Tuning a minibinder against a DUF3870 protein

The target is a DUF3870 domain-containing protein, and the sequence used here may be just one domain of it.

Target sequence: MGVTKTVFIAGYARLPQGMAAKHMFESMTITAEIEPKYGVILAADCTLITELGKNFIRQLLRGYSLNDGIEGLIDAVHQSYKGKATSALIAALRDLDHQYHSMHKG

The binding site spans strands, loops and helical positions, mixing hydrophobic side chains with charged ones. Facing it is a helical minibinder of 92 residues.

Starting binder: SSALSPRAREALAAARYYYGGGLPKAGLTMLRFFRREIQRQLASGKVTPSERAELERSIAESDELRERRIREALENSPDFTDADAANFRKLD

Co-folded model of the target and the binder:
Amino acid sequence: MGVTKTVFIAGYARLPQGMAAKHMFESMTITAEIEPKYGVILAADCTLITELGKNFIRQLLRGYSLNDGIEGLIDAVHQSYKGKATSALIAALRDLDHQYHSMHKG
Amino acid sequence: SSALSPRAREALAAARYYYGGGLPKAGLTMLRFFRREIQRQLASGKVTPSERAELERSIAESDELRERRIREALENSPDFTDADAANFRKLD
Repeated sequence: MGVTKTVFIAGYARLPQGMAAKHMFESMTITAEIEPKYGVILAADCTLITELGKNFIRQLLRGYSLNDGIEGLIDAVHQSYKGKATSALIAALRDLDHQYHSMHKG
Repeated sequence: SSALSPRAREALAAARYYYGGGLPKAGLTMLRFFRREIQRQLASGKVTPSERAELERSIAESDELRERRIREALENSPDFTDADAANFRKLD
């Protein structure tokens, strides 16, 4: 097995922060280095503010295959991440999944 | 093994590549794909009795390898948790 070509793919979400913060948006970027044949995430990062939050995303995504679908990651976020960013994380994960699968159609 | 499909052989090679490169979850994920492909071959109804025996042996060997690699990852990889081990011990 030779050196594996990888691509960097980002998922992005921008969600409103509720009515009380009407000109505020929660935005989320999840960036992943992906081996594109098997959809394996080799490394990931995100725009959560704390290193602890970033490490949660890094450890959750590393080694996951997007060819298994995104639902496993979404379920893990629901079960393990209790915070205001949960909806933005999930939306960014769905966008990441979409970007990955869209590049195989071209 | 000559009974392995090209997809199975590629998955096993990738499993070795990723695990040996310090990505134990990626390696274990590829072992899961390897097992899935052998199960697909067995379900196809297009294998000889000799090929079936080889494929069943390959599943048994990959299950043993998976458990060994989970134990090694728990000992040696700070990113690999008990939750990860539980996930990779599940049968598909």

All structures and binding outcomes here come from a structure prediction model, and none is measured in an experiment. Each step mutates the baseline, meaning the best design so far. Target residues are always labelled as such, and all others belong to the binder.

Q: Loop residue Gly22 makes a backbone hydrogen bond to target Arg62, and Arg36 in helix 2 forms a salt bridge with target Asp68. What do G22I and R36I do?

A: Predicted affinity is far lower, and the model cannot place the binder reliably. Isoleucine cannot keep the salt bridge and may strain a loop shaped around glycine, so either mutation could be responsible.

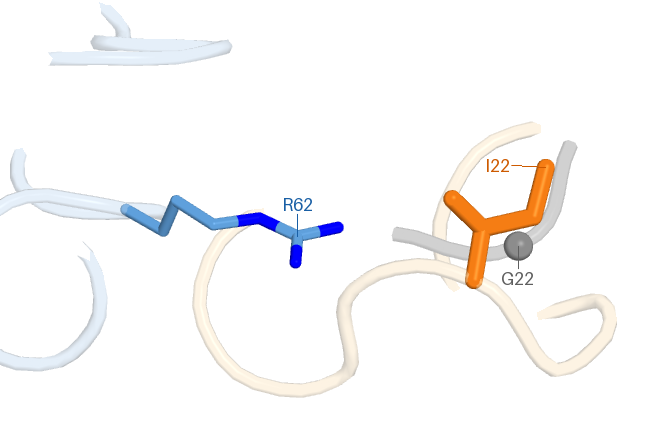
G22I near target Arg62, with the old residue gray, the new one orange and target residues blue. The close-ups each come from a single predicted structure, whose polar contacts are dashed; the discussion ignores those that don't recur across predictions.

Q: In helix 1, Glu10 pairs with target Lys37 and Tyr18 rests against target Leu42. How do E10D and Y18R fare?

A: The modelled interaction gets much weaker, with no convincing binding position. The shorter aspartate may not reach the lysine, and arginine is probably a poor neighbor for leucine.

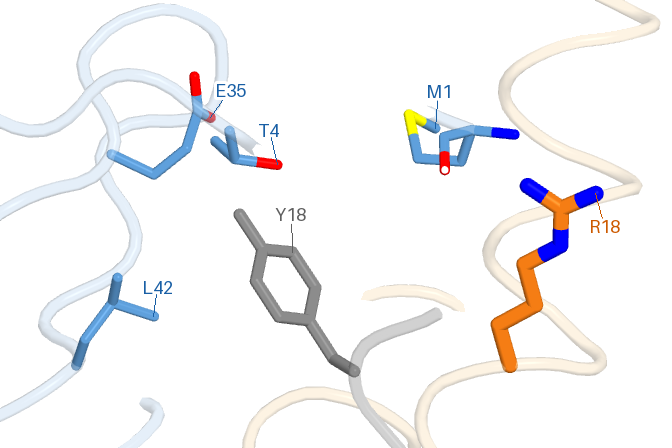
Y18R, overlaid on the earlier design's pose, with target Met1, Thr4, Glu35 and Leu42.

Q: Gly22 bonds to target Arg62. In helix 2, Lys25 bonds to the backbone of target Gln59 and touches target Gly63, while Met30 meets target Tyr38. What about G22Y, K25Q and M30G?

A: These are expected to hurt badly, leaving the binder's placement uncertain. Glycine removes a hydrophobic side chain and tends to destabilize helices, though its effect cannot be separated from the others.

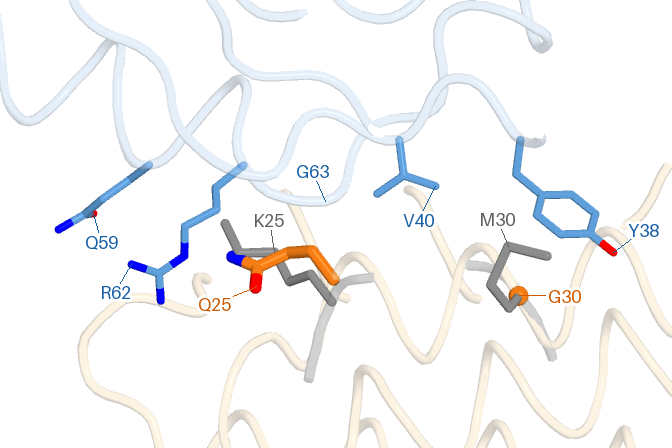
K25Q and M30G with target Tyr38, Val40, Gln59, Arg62 and Gly63.

Q: Phe33 in helix 2 only grazes target Tyr38, Ser65 and Asp68, and Glu64 in helix 3 has no lasting target contact. What follows from F33I and E64A?

A: The modelled interaction gets stronger, and both mutations join the baseline. Ile33 settles against target Tyr38, while Ala64 stays out of the interface. Tyr17 moves from target Met1 to target Val3, whose backbone gains a hydrogen bond from Tyr18. Target Arg62 trades its contacts with Gly22 and Leu23 for one with Lys25. A better fit at position 33 is plausible, but neither mutation is tested alone.

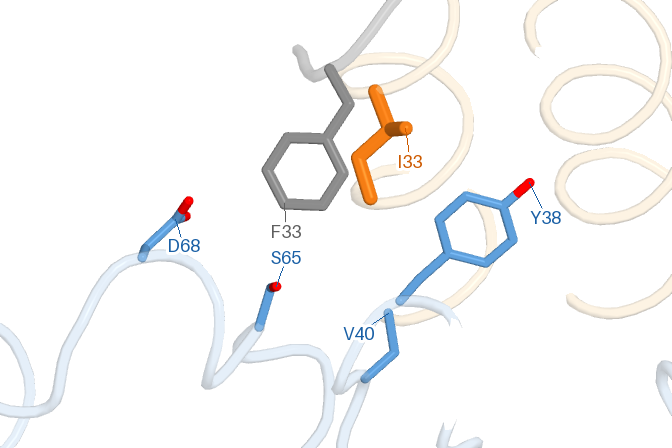
F33I with target Tyr38, Val40, Ser65 and Asp68.

Q: Tyr17 in helix 1 now lies against target Val3 and Thr4, and Ile33 against target Tyr38. What happens with Y17E and I33A?

A: Predicted affinity falls sharply, and no dependable complex emerges. Placing a charge beside valine while trimming isoleucine probably undermines two packing sites at once.

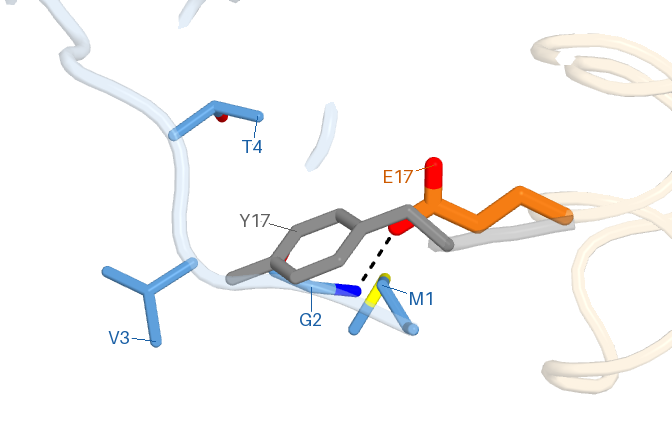
Y17E with target Met1, Gly2, Val3 and Thr4.

Q: Ala14 in helix 1 touches target Val3, Met30 touches target Tyr38, and Arg69 in helix 3 has no regular target partner. How do A14S, M30F and R69F play out?

A: Predicted affinity is far higher, so all three carry forward. Phe30 spreads across target Glu35, Tyr38 and Val40, and Thr29 also reaches that valine. Ser14 only brushes target Val3, Tyr18 loses its hydrogen bond there, and Phe69 makes no consistent target contact. The broad ring of Phe30 looks like the main contributor, though this step cannot prove it.

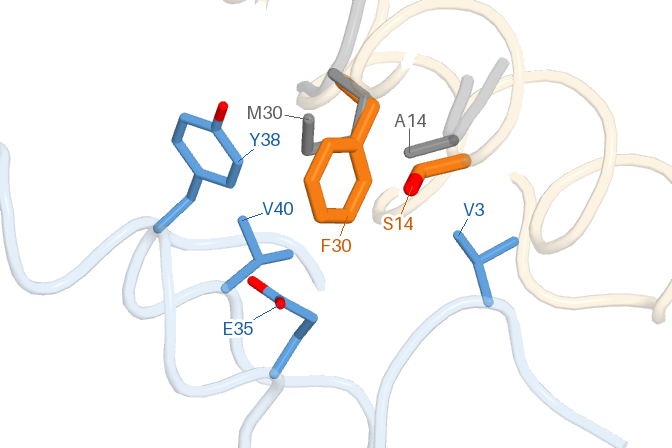
M30F and A14S with target Val3, Glu35, Tyr38 and Val40.

Q: Ile33 sits against target Tyr38, and Arg36 pairs with target Asp68. What is the effect of I33Q and R36N?

A: The modelled interaction gets far weaker. Gln33 still touches the tyrosine, but Asn36 loses the salt bridge and Lys25 slips off target Arg62. The missing charge pair and a more polar position 33 are both likely costs.

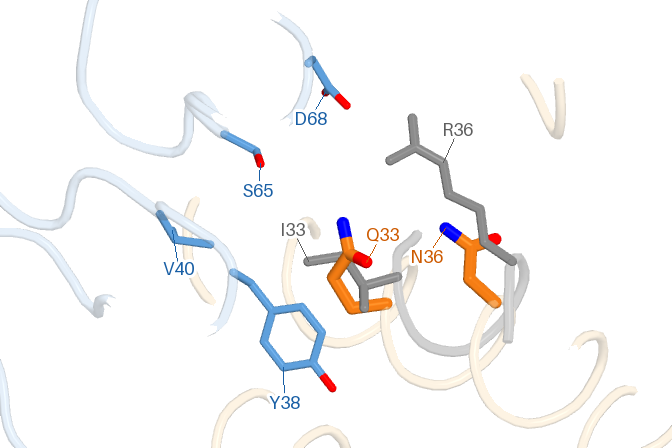
I33Q and R36N with target Tyr38, Val40, Ser65 and Asp68.

Q: With Ile33 on target Tyr38 and loop residue Asp79 against target Gln59, what do I33A and D79G bring?

A: They bring a large drop in predicted affinity. Ala33 keeps its contact, but Gly79 disengages and Lys25 leaves target Arg62. Ala11 gains contact with target Tyr38, and Arg32 forms a salt bridge with target Asp68. Those gains apparently cannot offset the packing lost with two smaller residues.

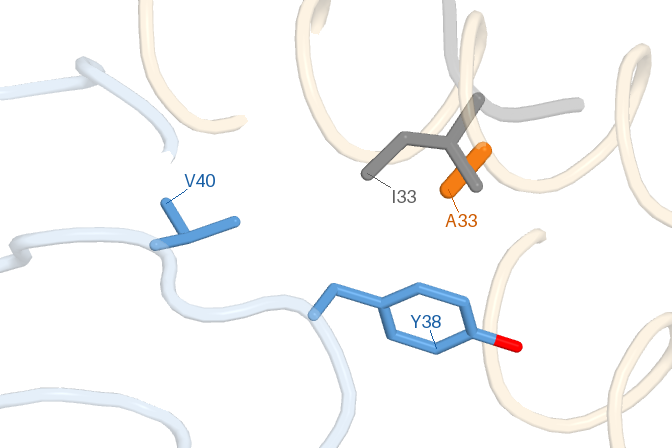
I33A with target Tyr38 and Val40.

Q: Ala26 in helix 2 lightly brushes target Val40, Leu42 and Gly63. What does A26V do?

A: Predicted affinity is about the same, and the baseline keeps alanine. Val26 reaches target Leu42 while Lys25 loses contact with target Arg62, possibly an even trade.

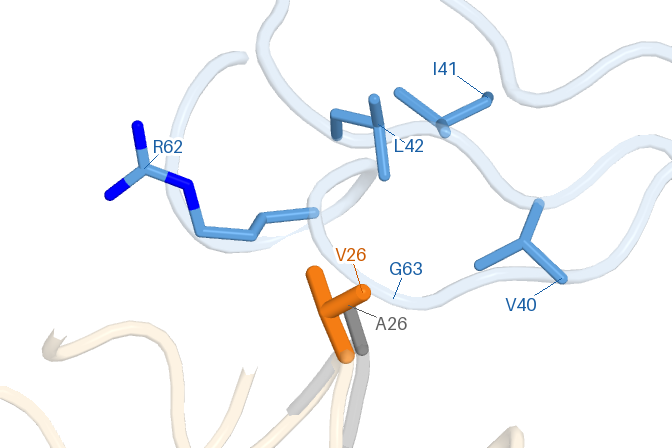
A26V with target Val40, Ile41, Leu42, Arg62 and Gly63.

Q: Glu10 still forms its salt bridge with target Lys37. How does E10L fare?

A: It is expected to help, and it enters the baseline. Leu10 nestles against target Met1, Lys37 and Tyr38, and Arg7 gains a backbone hydrogen bond to that tyrosine. Lysine has a long hydrocarbon stem, so this spot may reward hydrophobic packing more than a charge pair.

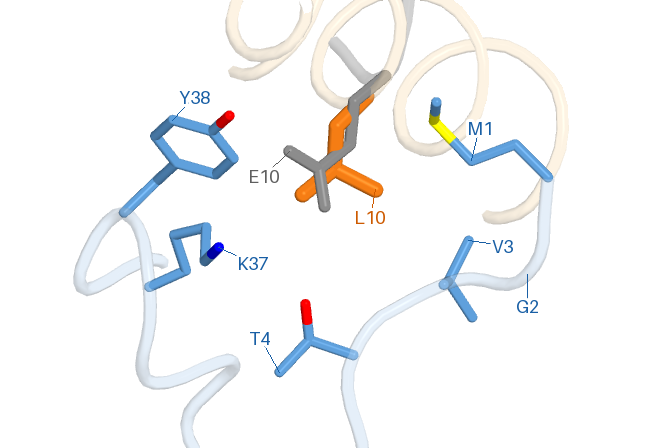
E10L with target Met1, Val3, Lys37 and Tyr38.

Q: Thr29 in helix 2 touches target Val40 and hydrogen-bonds to the backbone of target Gly63. What comes of T29R?

A: The modelled interaction gets much weaker. Yet Arg29 keeps both contacts, adds packing against target Gly63 and forms a salt bridge with target Asp68. The contacts do not explain this loss.

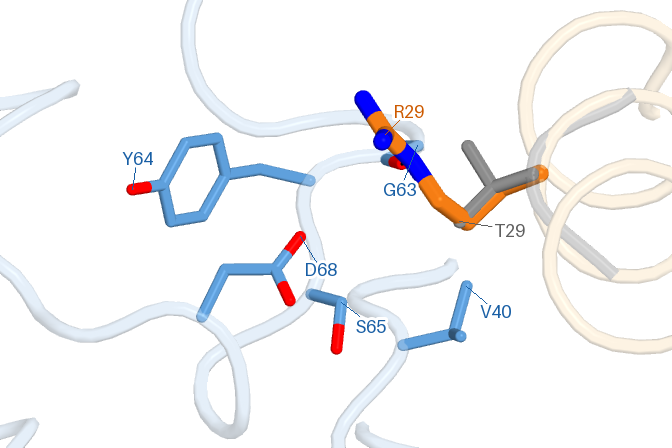
T29R with target Val40, Gly63, Tyr64, Ser65 and Asp68.

Q: Phe30 covers target Glu35, Tyr38 and Val40. What happens when F30Y adds a hydroxyl?

A: Predicted affinity is far lower. Tyr30 retains all three partners and even hydrogen-bonds to target Glu35, so the contacts offer no clear cause. Burying the hydroxyl may cost more than the bond returns.

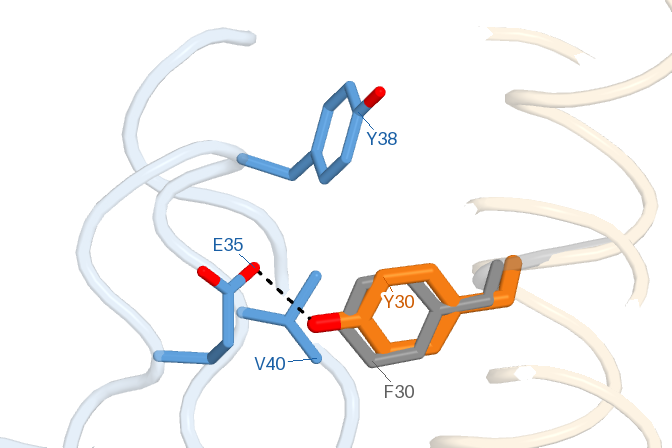
F30Y with target Glu35, Tyr38 and Val40.

Q: Loop residue Leu23 makes only glancing contact with target Leu42 and Arg62. What about L23K?

A: The modelled interaction is essentially unchanged, and the baseline stands. Lys23 leans on target Leu42, perhaps using its stem as a substitute for leucine.

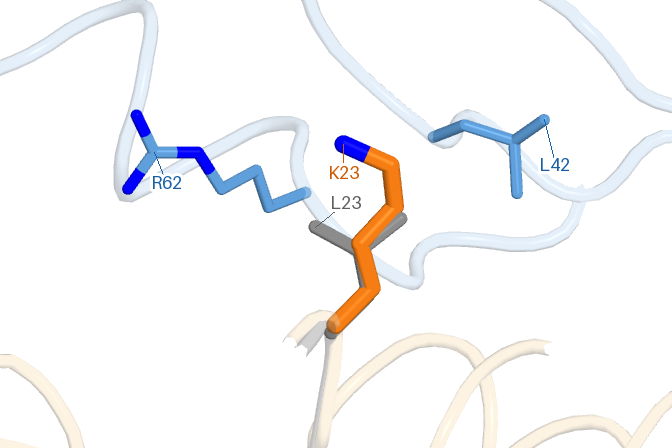
L23K with target Leu42 and Arg62.

Q: Tyr17 touches target Val3, Phe30 spans target Glu35, Tyr38 and Val40, and Ile33 shares that tyrosine. How do Y17F, F30R and I33L turn out?

A: Together they are expected to hurt severely, and the model finds no trustworthy arrangement. Arginine at a hydrophobic contact is the chief suspect, although the two conservative mutations may contribute.

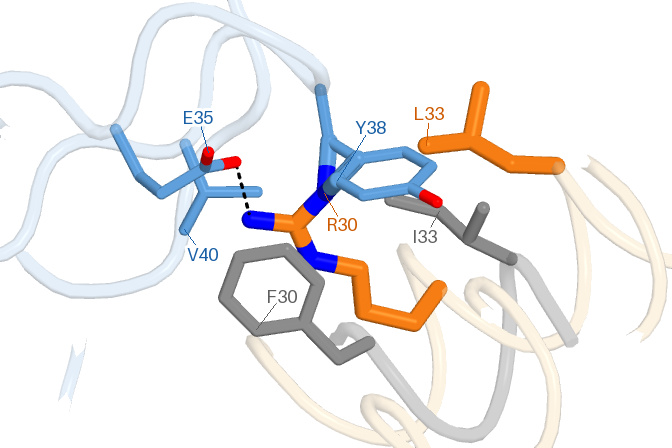
F30R and I33L with target Glu35, Tyr38 and Val40.

Q: Tyr17 and Phe30 have those same partners, while Lys25 hydrogen-bonds to target Gln59 and lies along target Arg62. What do Y17E, K25R and F30L do?

A: Predicted affinity drops steeply. Glu17 still touches target Val3, and Leu30 keeps target Tyr38 and Val40 but loses target Glu35. Arg25 keeps both partners, though it loses the bond to the glutamine's backbone and brings its positive charge close to target Arg62. Repulsion and reduced aromatic packing may outweigh new contacts made by Ala11, Tyr18 and Leu23.

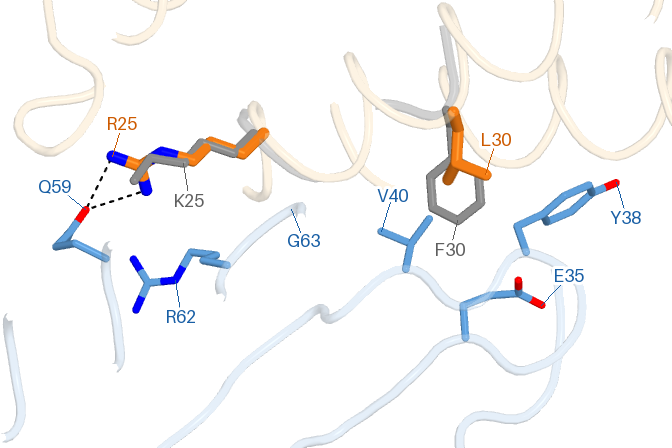
K25R and F30L with target Glu35, Tyr38, Val40, Gln59 and Arg62.

Q: Arg7 in helix 1 rests on target Tyr38 and makes a backbone hydrogen bond to it. What does R7Y change?

A: Predicted affinity holds roughly level, so arginine stays. Tyr7 keeps both interactions and adds target Lys37, while Ala11 gains a backbone hydrogen bond to target Tyr38. A bond made through the backbone may care little which side chain is attached.

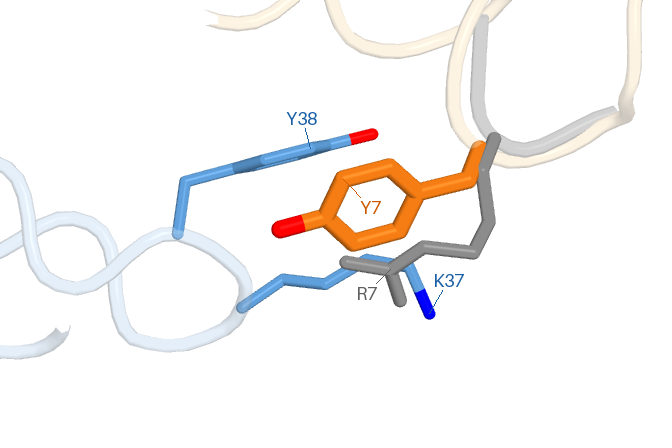
R7Y with target Lys37 and Tyr38.

Q: Phe30 lies across target Glu35, Tyr38 and Val40. What if F30M restores the original methionine?

A: The modelled interaction gets weaker. Met30 holds target Tyr38 and Val40 but gives up target Glu35, which Tyr18 now touches. This single reversal supports a contribution from phenylalanine itself, probably through its broad, rigid surface.

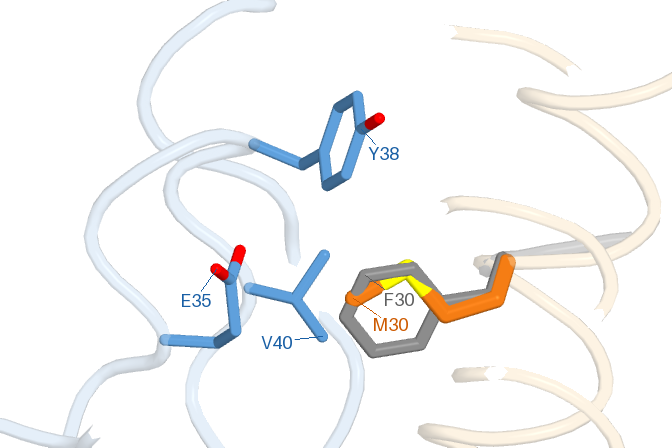
F30M with target Glu35, Tyr38 and Val40.

The best design is the baseline established by E10L, which also carries A14S, M30F, F33I, E64A and R69F. Its predicted affinity is far higher than the starting binder's, and its interface is modelled with confidence.

Final binder: SSALSPRARLALASARYYYGGGLPKAGLTFLRIFRREIQRQLASGKVTPSERAELERSIAESDALRERFIREALENSPDFTDADAANFRKLD

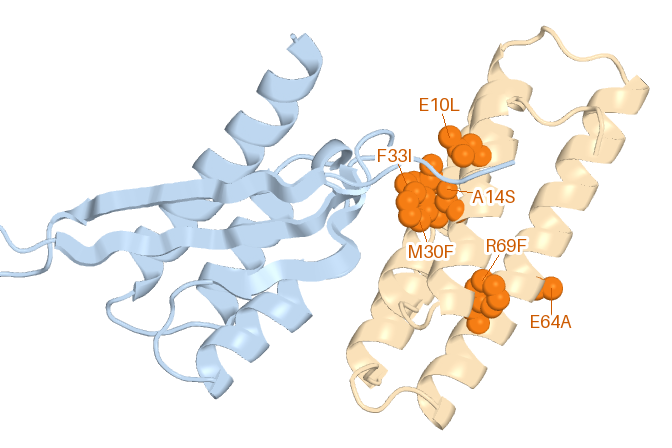
The whole final complex, with the target pale blue, the binder pale orange and side chains that differ from the start as orange spheres.

The predictions favor a binder that surrounds target Tyr38 with hydrophobic side chains. Leucine at position 10 and phenylalanine at 30 have the clearest support, while the case for isoleucine at 33 rests on combined mutations. Around that center, Tyr17 and Tyr18 cover target Val3 and Leu42, Thr29 fits against target Val40 and Gly63, Lys25 hydrogen-bonds to target Gln59, and Arg36 supplies a positive charge for target Asp68. Positions 7, 23 and 26 each tolerate the one alternative tried.

The predictions disfavor a hydroxyl or a smaller, flexible side chain at position 30, as well as arginine at 29. With less certainty, they argue against a small or polar residue at 33, charges at 17 or 18, and losing the charge at 36. An extra hydrogen bond or salt bridge does not guarantee higher predicted affinity here, where well-fitted nonpolar surface appears to count for more.